Interviewer: The target is L antigen family member 3, and the binder is a 67-residue minibinder.

The target sequence: MSTFNVNLLIPFPSSREAEIVYQVLRVDAEPSRSISKSLKLDNNLLQIEISGTEERKVRVAVTSFFDSIILVTKTLQLFGPPVSNYDYY

The starting binder: SAKEARIARLEEQIREGKRLLSALQNVDVRTASKDGKKWLEDLFRRRAEGVVADIEELERQLAEAEA

Structure prediction before any mutation:
Amino acid sequence: MSTFNVNLLIPFPSSREAEIVYQVLRVDAEPSRSISKSLKLDNNLLQIEISGTEERKVRVAVTSFFDSIILVTKTLQLFGPPVSNYDYY
Amino acid sequence: SAKEARIARLEEQIREGKRLLSALQNVDVRTASKDGKKWLEDLFRRRAEGVVADIEELERQLAEAEA
């Protein structure tokens, strides 16, 4: 059985931006039972691993997740400082 | 003033757009598949091109606000 694995390392310009993206997106539920997603944060570096047994589904998950990163980043800037939009659980 | 506030918001949006663009242009792809790597690089290029277009539109709006 073949596994399709995607590992991305995104160097944000600051650790604050990386952490905000990490905190917002790490609360996402698992996408499907055929997809595994892992997020790790190291200062300004956001590491993302997405894997699965169906390449098409992995590609969709990667695209969707990457577009979520872009959306979160743009949303934070539209509302200024993100204090009111920042949640811990 | 309202004009000054709009200019400041546009400048902030442009700065953040450029920061996002920098992150997108420096994504490190570590997939095992050569076809998968090319596909990912194409995806990131298209998304970066979209961010560039957004920045260009914001710069146009800023020039208009300053006129």

Where do they meet?

Designer: Along a target strand and the helices beside it, which the binder covers with two helices and a short strand. Every structure and outcome here is a computer prediction, and none is measured.

Interviewer: Each round is compared with the best design so far, the parent sequence. What does the binder swap p.Asn26Val do?

Designer: It comes out behind in the prediction. Valine, on the first helix, touches target Pro11 as asparagine does, but the neighbouring binder Val27 loses target Leu8 and Phe66. A branched side chain here may disturb the adjoining loop.

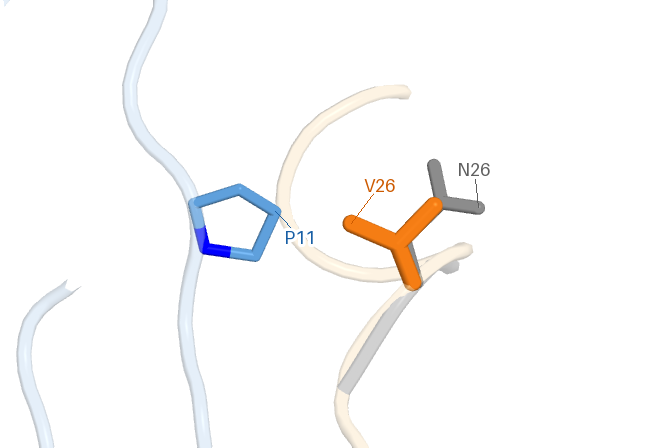
The swap p.Asn26Val beside target Pro11, with the old side chain gray, the new one orange and target residues blue. These views use one predicted model apiece and draw its polar contacts as dashes; some don't hold up in repeat predictions, and the text doesn't count them.

Interviewer: What about p.Asp35Trp with p.Leu43Thr, on the second helix?

Designer: The prediction is about level, so neither is kept. Aspartate only grazes target Arg59, whereas tryptophan lies against Phe4, Val6, Glu55, Val58 and Arg59. Threonine, however, gives up leucine's contact with target Thr63. A gain and a loss may cancel.

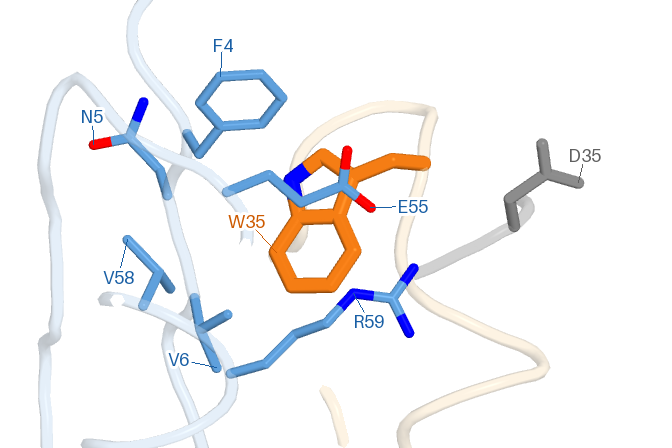
The swap p.Asp35Trp with target Phe4, Val6, Glu55, Val58 and Arg59.

Interviewer: And p.Arg47His, further along that helix?

Designer: That design is less likely to bind, by the model. Arginine rests against target Phe66 and Ile70 and forms a salt bridge with Asp67. The variant cannot be placed reliably, so its contacts offer no explanation, though a short, rigid ring may fit poorly here.

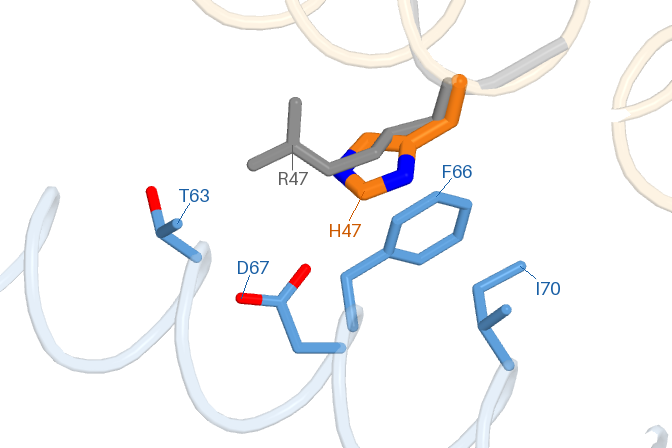
The swap p.Arg47His with target Thr63, Phe66, Asp67 and Ile70.

Interviewer: Suppose p.Arg47His comes with p.Glu16Leu?

Designer: The predicted effect is again negative. Histidine now touches target Phe66 and Ile70, with a hydrogen bond to Asp67 replacing the salt bridge. On the first helix, Leu16 keeps glutamate's contact with target Gln77 and adds a hydrogen bond from its backbone, while binder Leu20 loses target Lys74. The starting design remains the parent sequence.

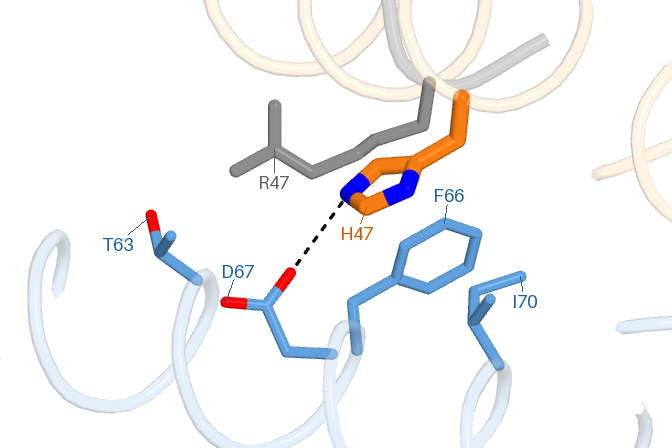
The swap p.Arg47His in the paired variant, near target Thr63, Phe66, Asp67 and Ile70.

Interviewer: How do p.Arg19Asn and p.Gly36Leu fare?

Designer: They come out far ahead in the prediction, and both enter the parent sequence. On the second helix, glycine hardly reaches target Arg59, while leucine meets both Arg59 and Val6. On the first, Asn19 stays against target Pro13 and Glu17, trading a salt bridge to Glu17 for a hydrogen bond. Binder Thr31 also exchanges its bond to target Asn5 for backbone pairing with Asn7. Leucine plausibly fills a gap and steadies its helix, but the credit belongs to the pair.

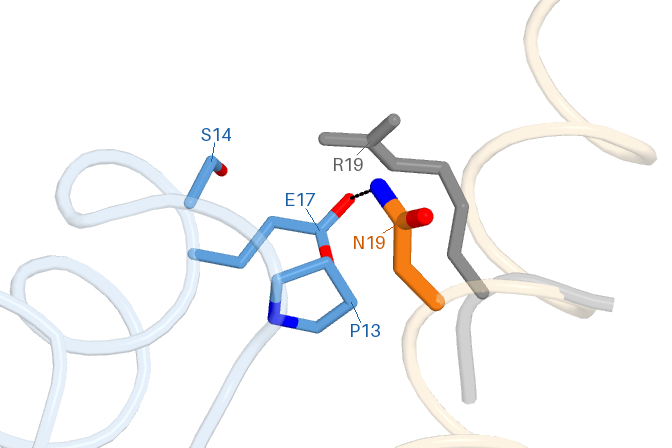
The swap p.Arg19Asn with target Pro13, Ser14 and Glu17.

Interviewer: From there, what follows from p.Ala23Tyr and p.Thr31Ile?

Designer: The model makes binding far less likely. Alanine, on the first helix, touches only target Phe12; tyrosine also reaches Ile10, Ile69 and Thr73, hydrogen-bonding to the last. Meanwhile binder Asn19 loses target Glu17. In the loop, Ile31 preserves threonine's contacts with target Asn5 and Asn7. The large ring may push its helix out of position, although either swap could be responsible.

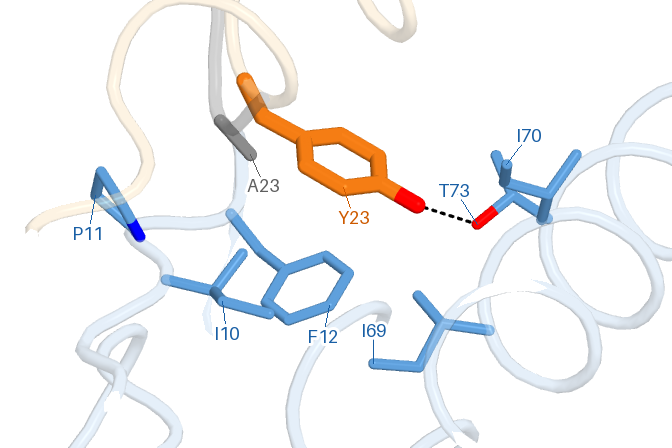
The swap p.Ala23Tyr among target Ile10, Phe12, Ile69 and Thr73.

Interviewer: What does p.Phe44Ile do?

Designer: Its predicted effect is positive, and it is carried forward. Phenylalanine, on the second helix, touches target Leu8 and Phe66, while isoleucine keeps just Phe66. Binder Thr31 shifts from target Asn7 to Val6 and the backbone of Asn5. The contacts don't readily explain the gain; perhaps a smaller hydrophobic group sits more comfortably against Phe66.

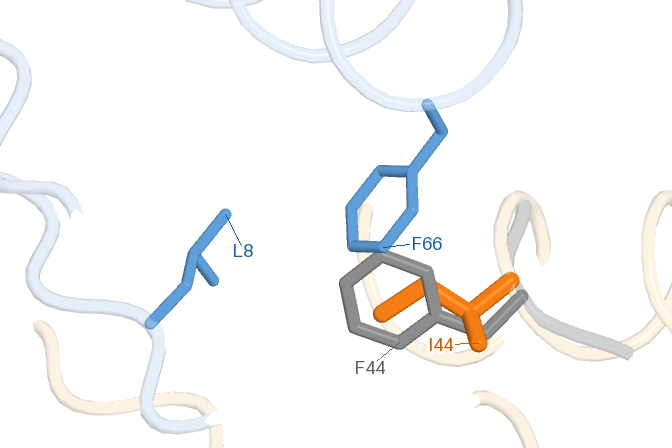
The swap p.Phe44Ile beside target Leu8 and Phe66.

Interviewer: And p.Leu40Val, one helical turn away?

Designer: There is little predicted change, so leucine stays. The shorter valine holds target Val62 but lets go of Val6. Binder Leu36 and Thr31 also touch Val6, which may make that loss tolerable.

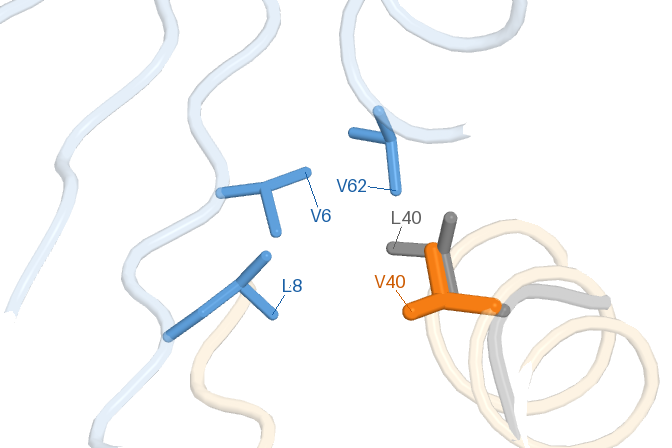
The swap p.Leu40Val with target Val6, Leu8 and Val62.

Interviewer: Back on the first helix, what about p.Ser22Ile?

Designer: It comes out about even and is not kept. Serine and isoleucine both meet target Pro13, so the added hydrophobic bulk finds no new partner.

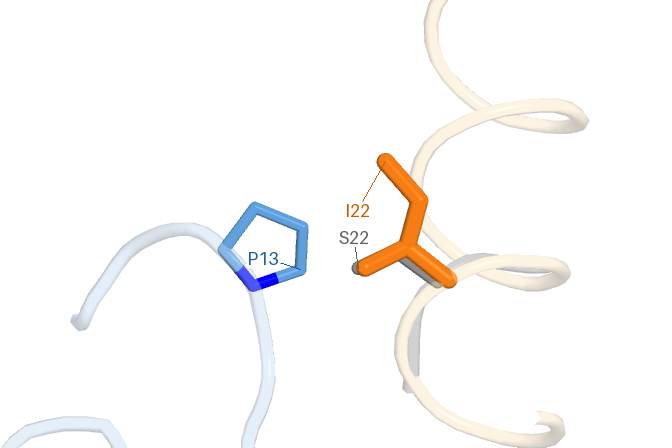
The swap p.Ser22Ile beside target Pro13.

Interviewer: How does p.Asp54Glu compare?

Designer: The predicted effect is neutral, and aspartate stays. Either acid forms a salt bridge from the second helix to target Lys74, whose flexible side chain can presumably accommodate both lengths.

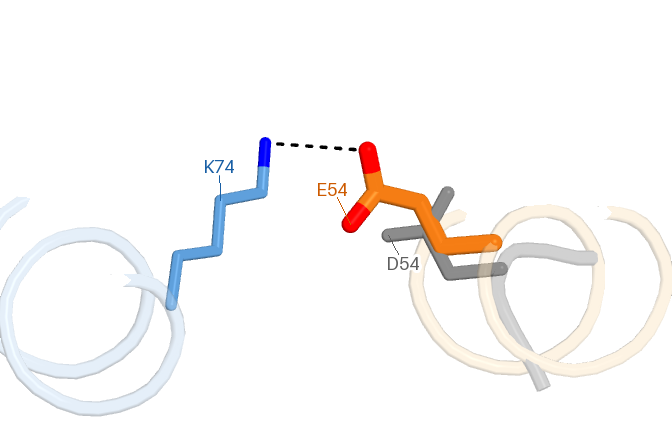
The swap p.Asp54Glu beside target Lys74.

Interviewer: What happens with p.Ala23Val and p.Arg47Tyr?

Designer: The pair falls behind in the prediction. Valine adds target Pro13 to alanine's contact with Phe12. Tyrosine keeps target Ile70 and gains Phe66, but offers Asp67 a hydrogen bond in place of a salt bridge, and binder Leu43 loses target Thr63. Branching at binder position 23 or a ring at 47 could be awkward; this round cannot separate them.

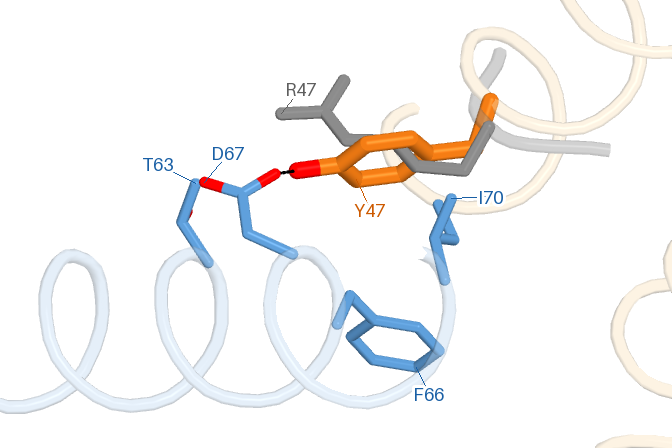
The swap p.Arg47Tyr with target Thr63, Phe66, Asp67 and Ile70.

Interviewer: And p.Leu20Phe together with p.Leu40Lys?

Designer: The predicted effect is strongly negative. Leu20, on the first helix, lies against target Ile70 and Thr73, and phenylalanine extends that to Phe12 and Ile69. Lys40 keeps target Val62 but loses Val6. Binder Val27 and Arg30 also lose their packing against target Leu8 and Asn7, respectively. Since valine at 40 sheds Val6 harmlessly, likelier causes are a charge in hydrophobic surroundings, crowding by the ring, or both.

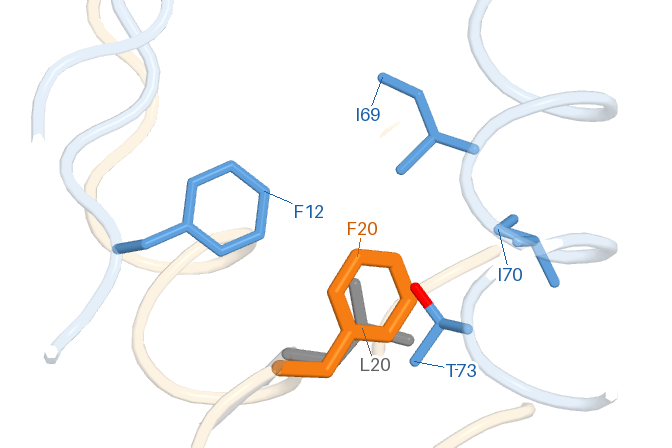
The swap p.Leu20Phe among target Phe12, Ile69, Ile70 and Thr73.

Interviewer: What of p.Gln13Thr with p.Ala23Leu, both on the first helix?

Designer: This design is far less likely to bind, by the model. Threonine loses glutamine's contact and hydrogen bond with target Gln77. Leucine reaches beyond target Phe12 to Ile10 and Thr73, and the binder settles differently, with its Asn19 leaving target Pro13 and its Val27 leaving Leu8. I suspect position 23 has little spare room, though each larger residue there comes with a second swap.

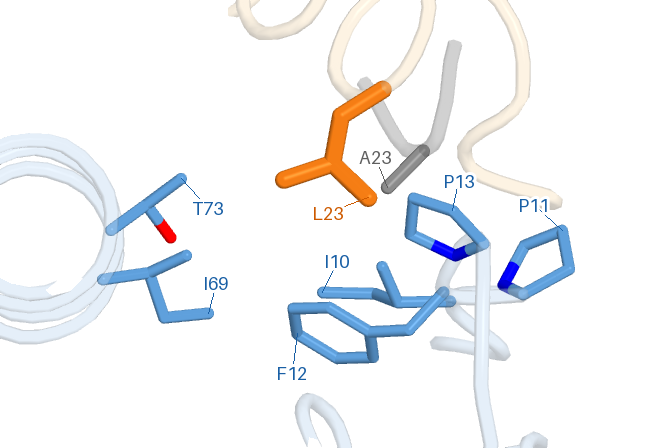
The swap p.Ala23Leu with target Ile10, Phe12, Pro13 and Thr73.

Interviewer: On the same helix, how about p.Glu12Tyr and p.Asn19Ile?

Designer: They come out ahead in the prediction and join the parent sequence. Glutamate has no lasting partner, whereas tyrosine lies across target Leu76, Gln77, Gly80, Pro81 and Pro82. Ile19 still touches target Pro13 and Glu17, without the hydrogen bond. Binder Arg9 gains a hydrogen bond to the backbone of target Gly80, and binder Glu16 a salt bridge with target Arg16. Aromatic rings often sit well against prolines, so that patch may explain the gain, but isoleucine could contribute too.

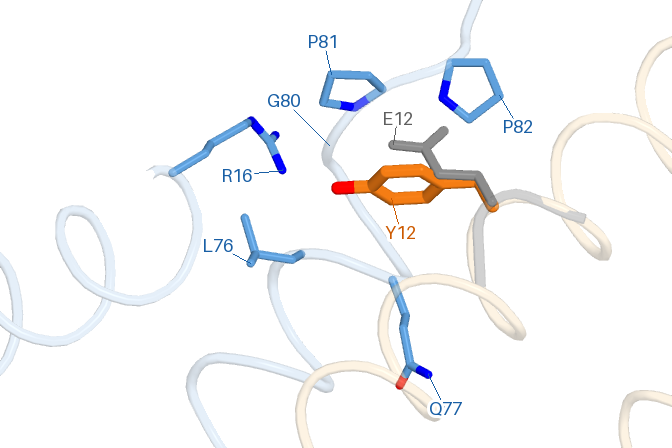
The swap p.Glu12Tyr with target Arg16, Leu76, Gln77, Gly80, Pro81 and Pro82.

Interviewer: What do p.Arg9Lys and p.Tyr12Leu do?

Designer: They make binding less likely, by the model. Lysine fails to keep arginine's hydrogen bonds to the backbone of target Gln77 and Gly80. Leucine leaves tyrosine's whole patch and merely brushes target Asn85, while binder Gln13 loses a hydrogen bond to Gln77. This end of the first helix appears to lose its hold.

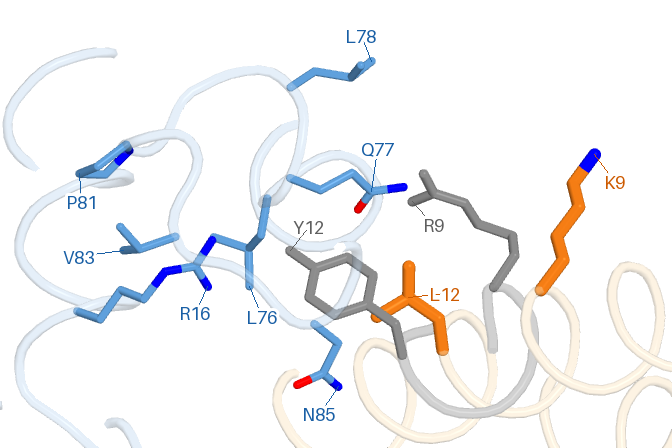
The swaps p.Arg9Lys and p.Tyr12Leu near target Leu76, Gln77, Pro81 and Asn85.

Interviewer: And p.Asp28Trp with p.Arg47Val?

Designer: The prediction hardly moves, and neither is kept. Binder position 28, on the strand, pairs with target Leu9 through the backbone, which tryptophan does as aspartate does. Valine retains target Ile70 but drops the salt bridge to Asp67. That bridge therefore seems dispensable in this setting, and the histidine and tyrosine results may owe more to shape than charge.

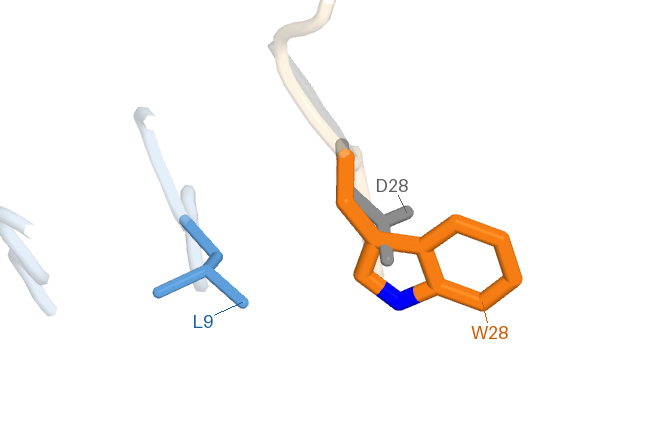
The swap p.Asp28Trp beside target Leu9.

Interviewer: How do p.Arg9Gln and p.Asp54Ser fare?

Designer: They come out roughly level, so the parent sequence stands. Glutamine keeps the hydrogen bond to the backbone of target Gln77 but not Gly80, and serine gives up the salt bridge with target Lys74. Neither lost interaction looks essential, perhaps because water competes for such polar groups.

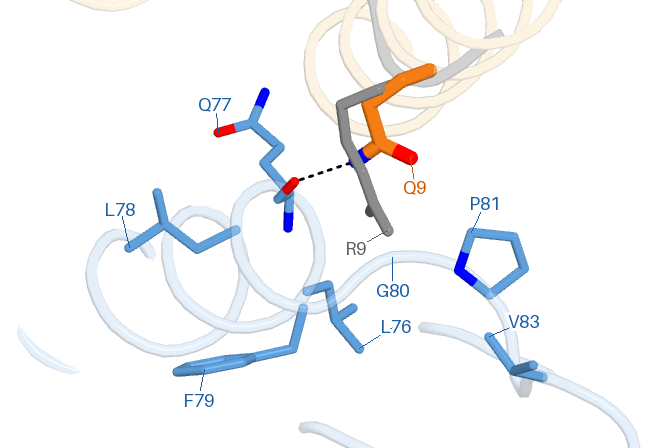
The swap p.Arg9Gln near target Leu76, Gln77, Gly80 and Pro81.

Interviewer: Which design is best overall?

Designer: The one with p.Glu12Tyr, p.Arg19Ile, p.Gly36Leu and p.Phe44Ile relative to the start. It comes out far ahead of the start in the prediction, with a confidently modelled interface.

Its sequence: SAKEARIARLEYQIREGKILLSALQNVDVRTASKDLKKWLEDLIRRRAEGVVADIEELERQLAEAEA

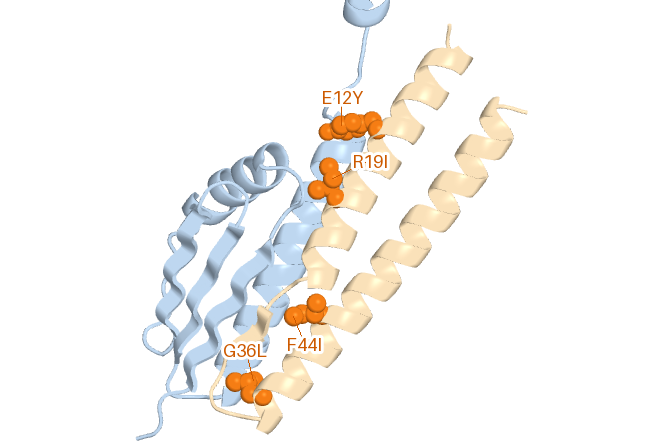
The whole final complex, with the target pale blue, the binder pale orange and side chains that differ from the start as orange spheres.

Interviewer: So what does this target want from a binder?

Designer: The predictions favor a hydrophobic centre of modestly sized side chains. Binder Leu20, Ala23, Leu24, Val27 and Ile44 cover target Leu8, Ile10, Phe12, Phe66 and Ile70, with isoleucine preferred to phenylalanine at 44. Alongside, binder positions 28 and 30 pair with the target strand through their backbones, and asparagine suits 26 better than valine.

At the edges, they favor leucine at 36 against target Val6 and Arg59, and tyrosine at 12 against the stretch from target Leu76 to Pro82, though each shares its gain with a swap at 19. Polar side chains at binder positions 9 and 13 can bond to the backbone of target Gln77, while the salt bridges from 47 and 54 appear negotiable.

The predictions argue against histidine at 47 and, on the evidence of paired swaps, against tyrosine there, residues larger than alanine at 23, and phenylalanine at 20 combined with lysine at 40. In the centre of this site, fit appears to matter more than extra contact.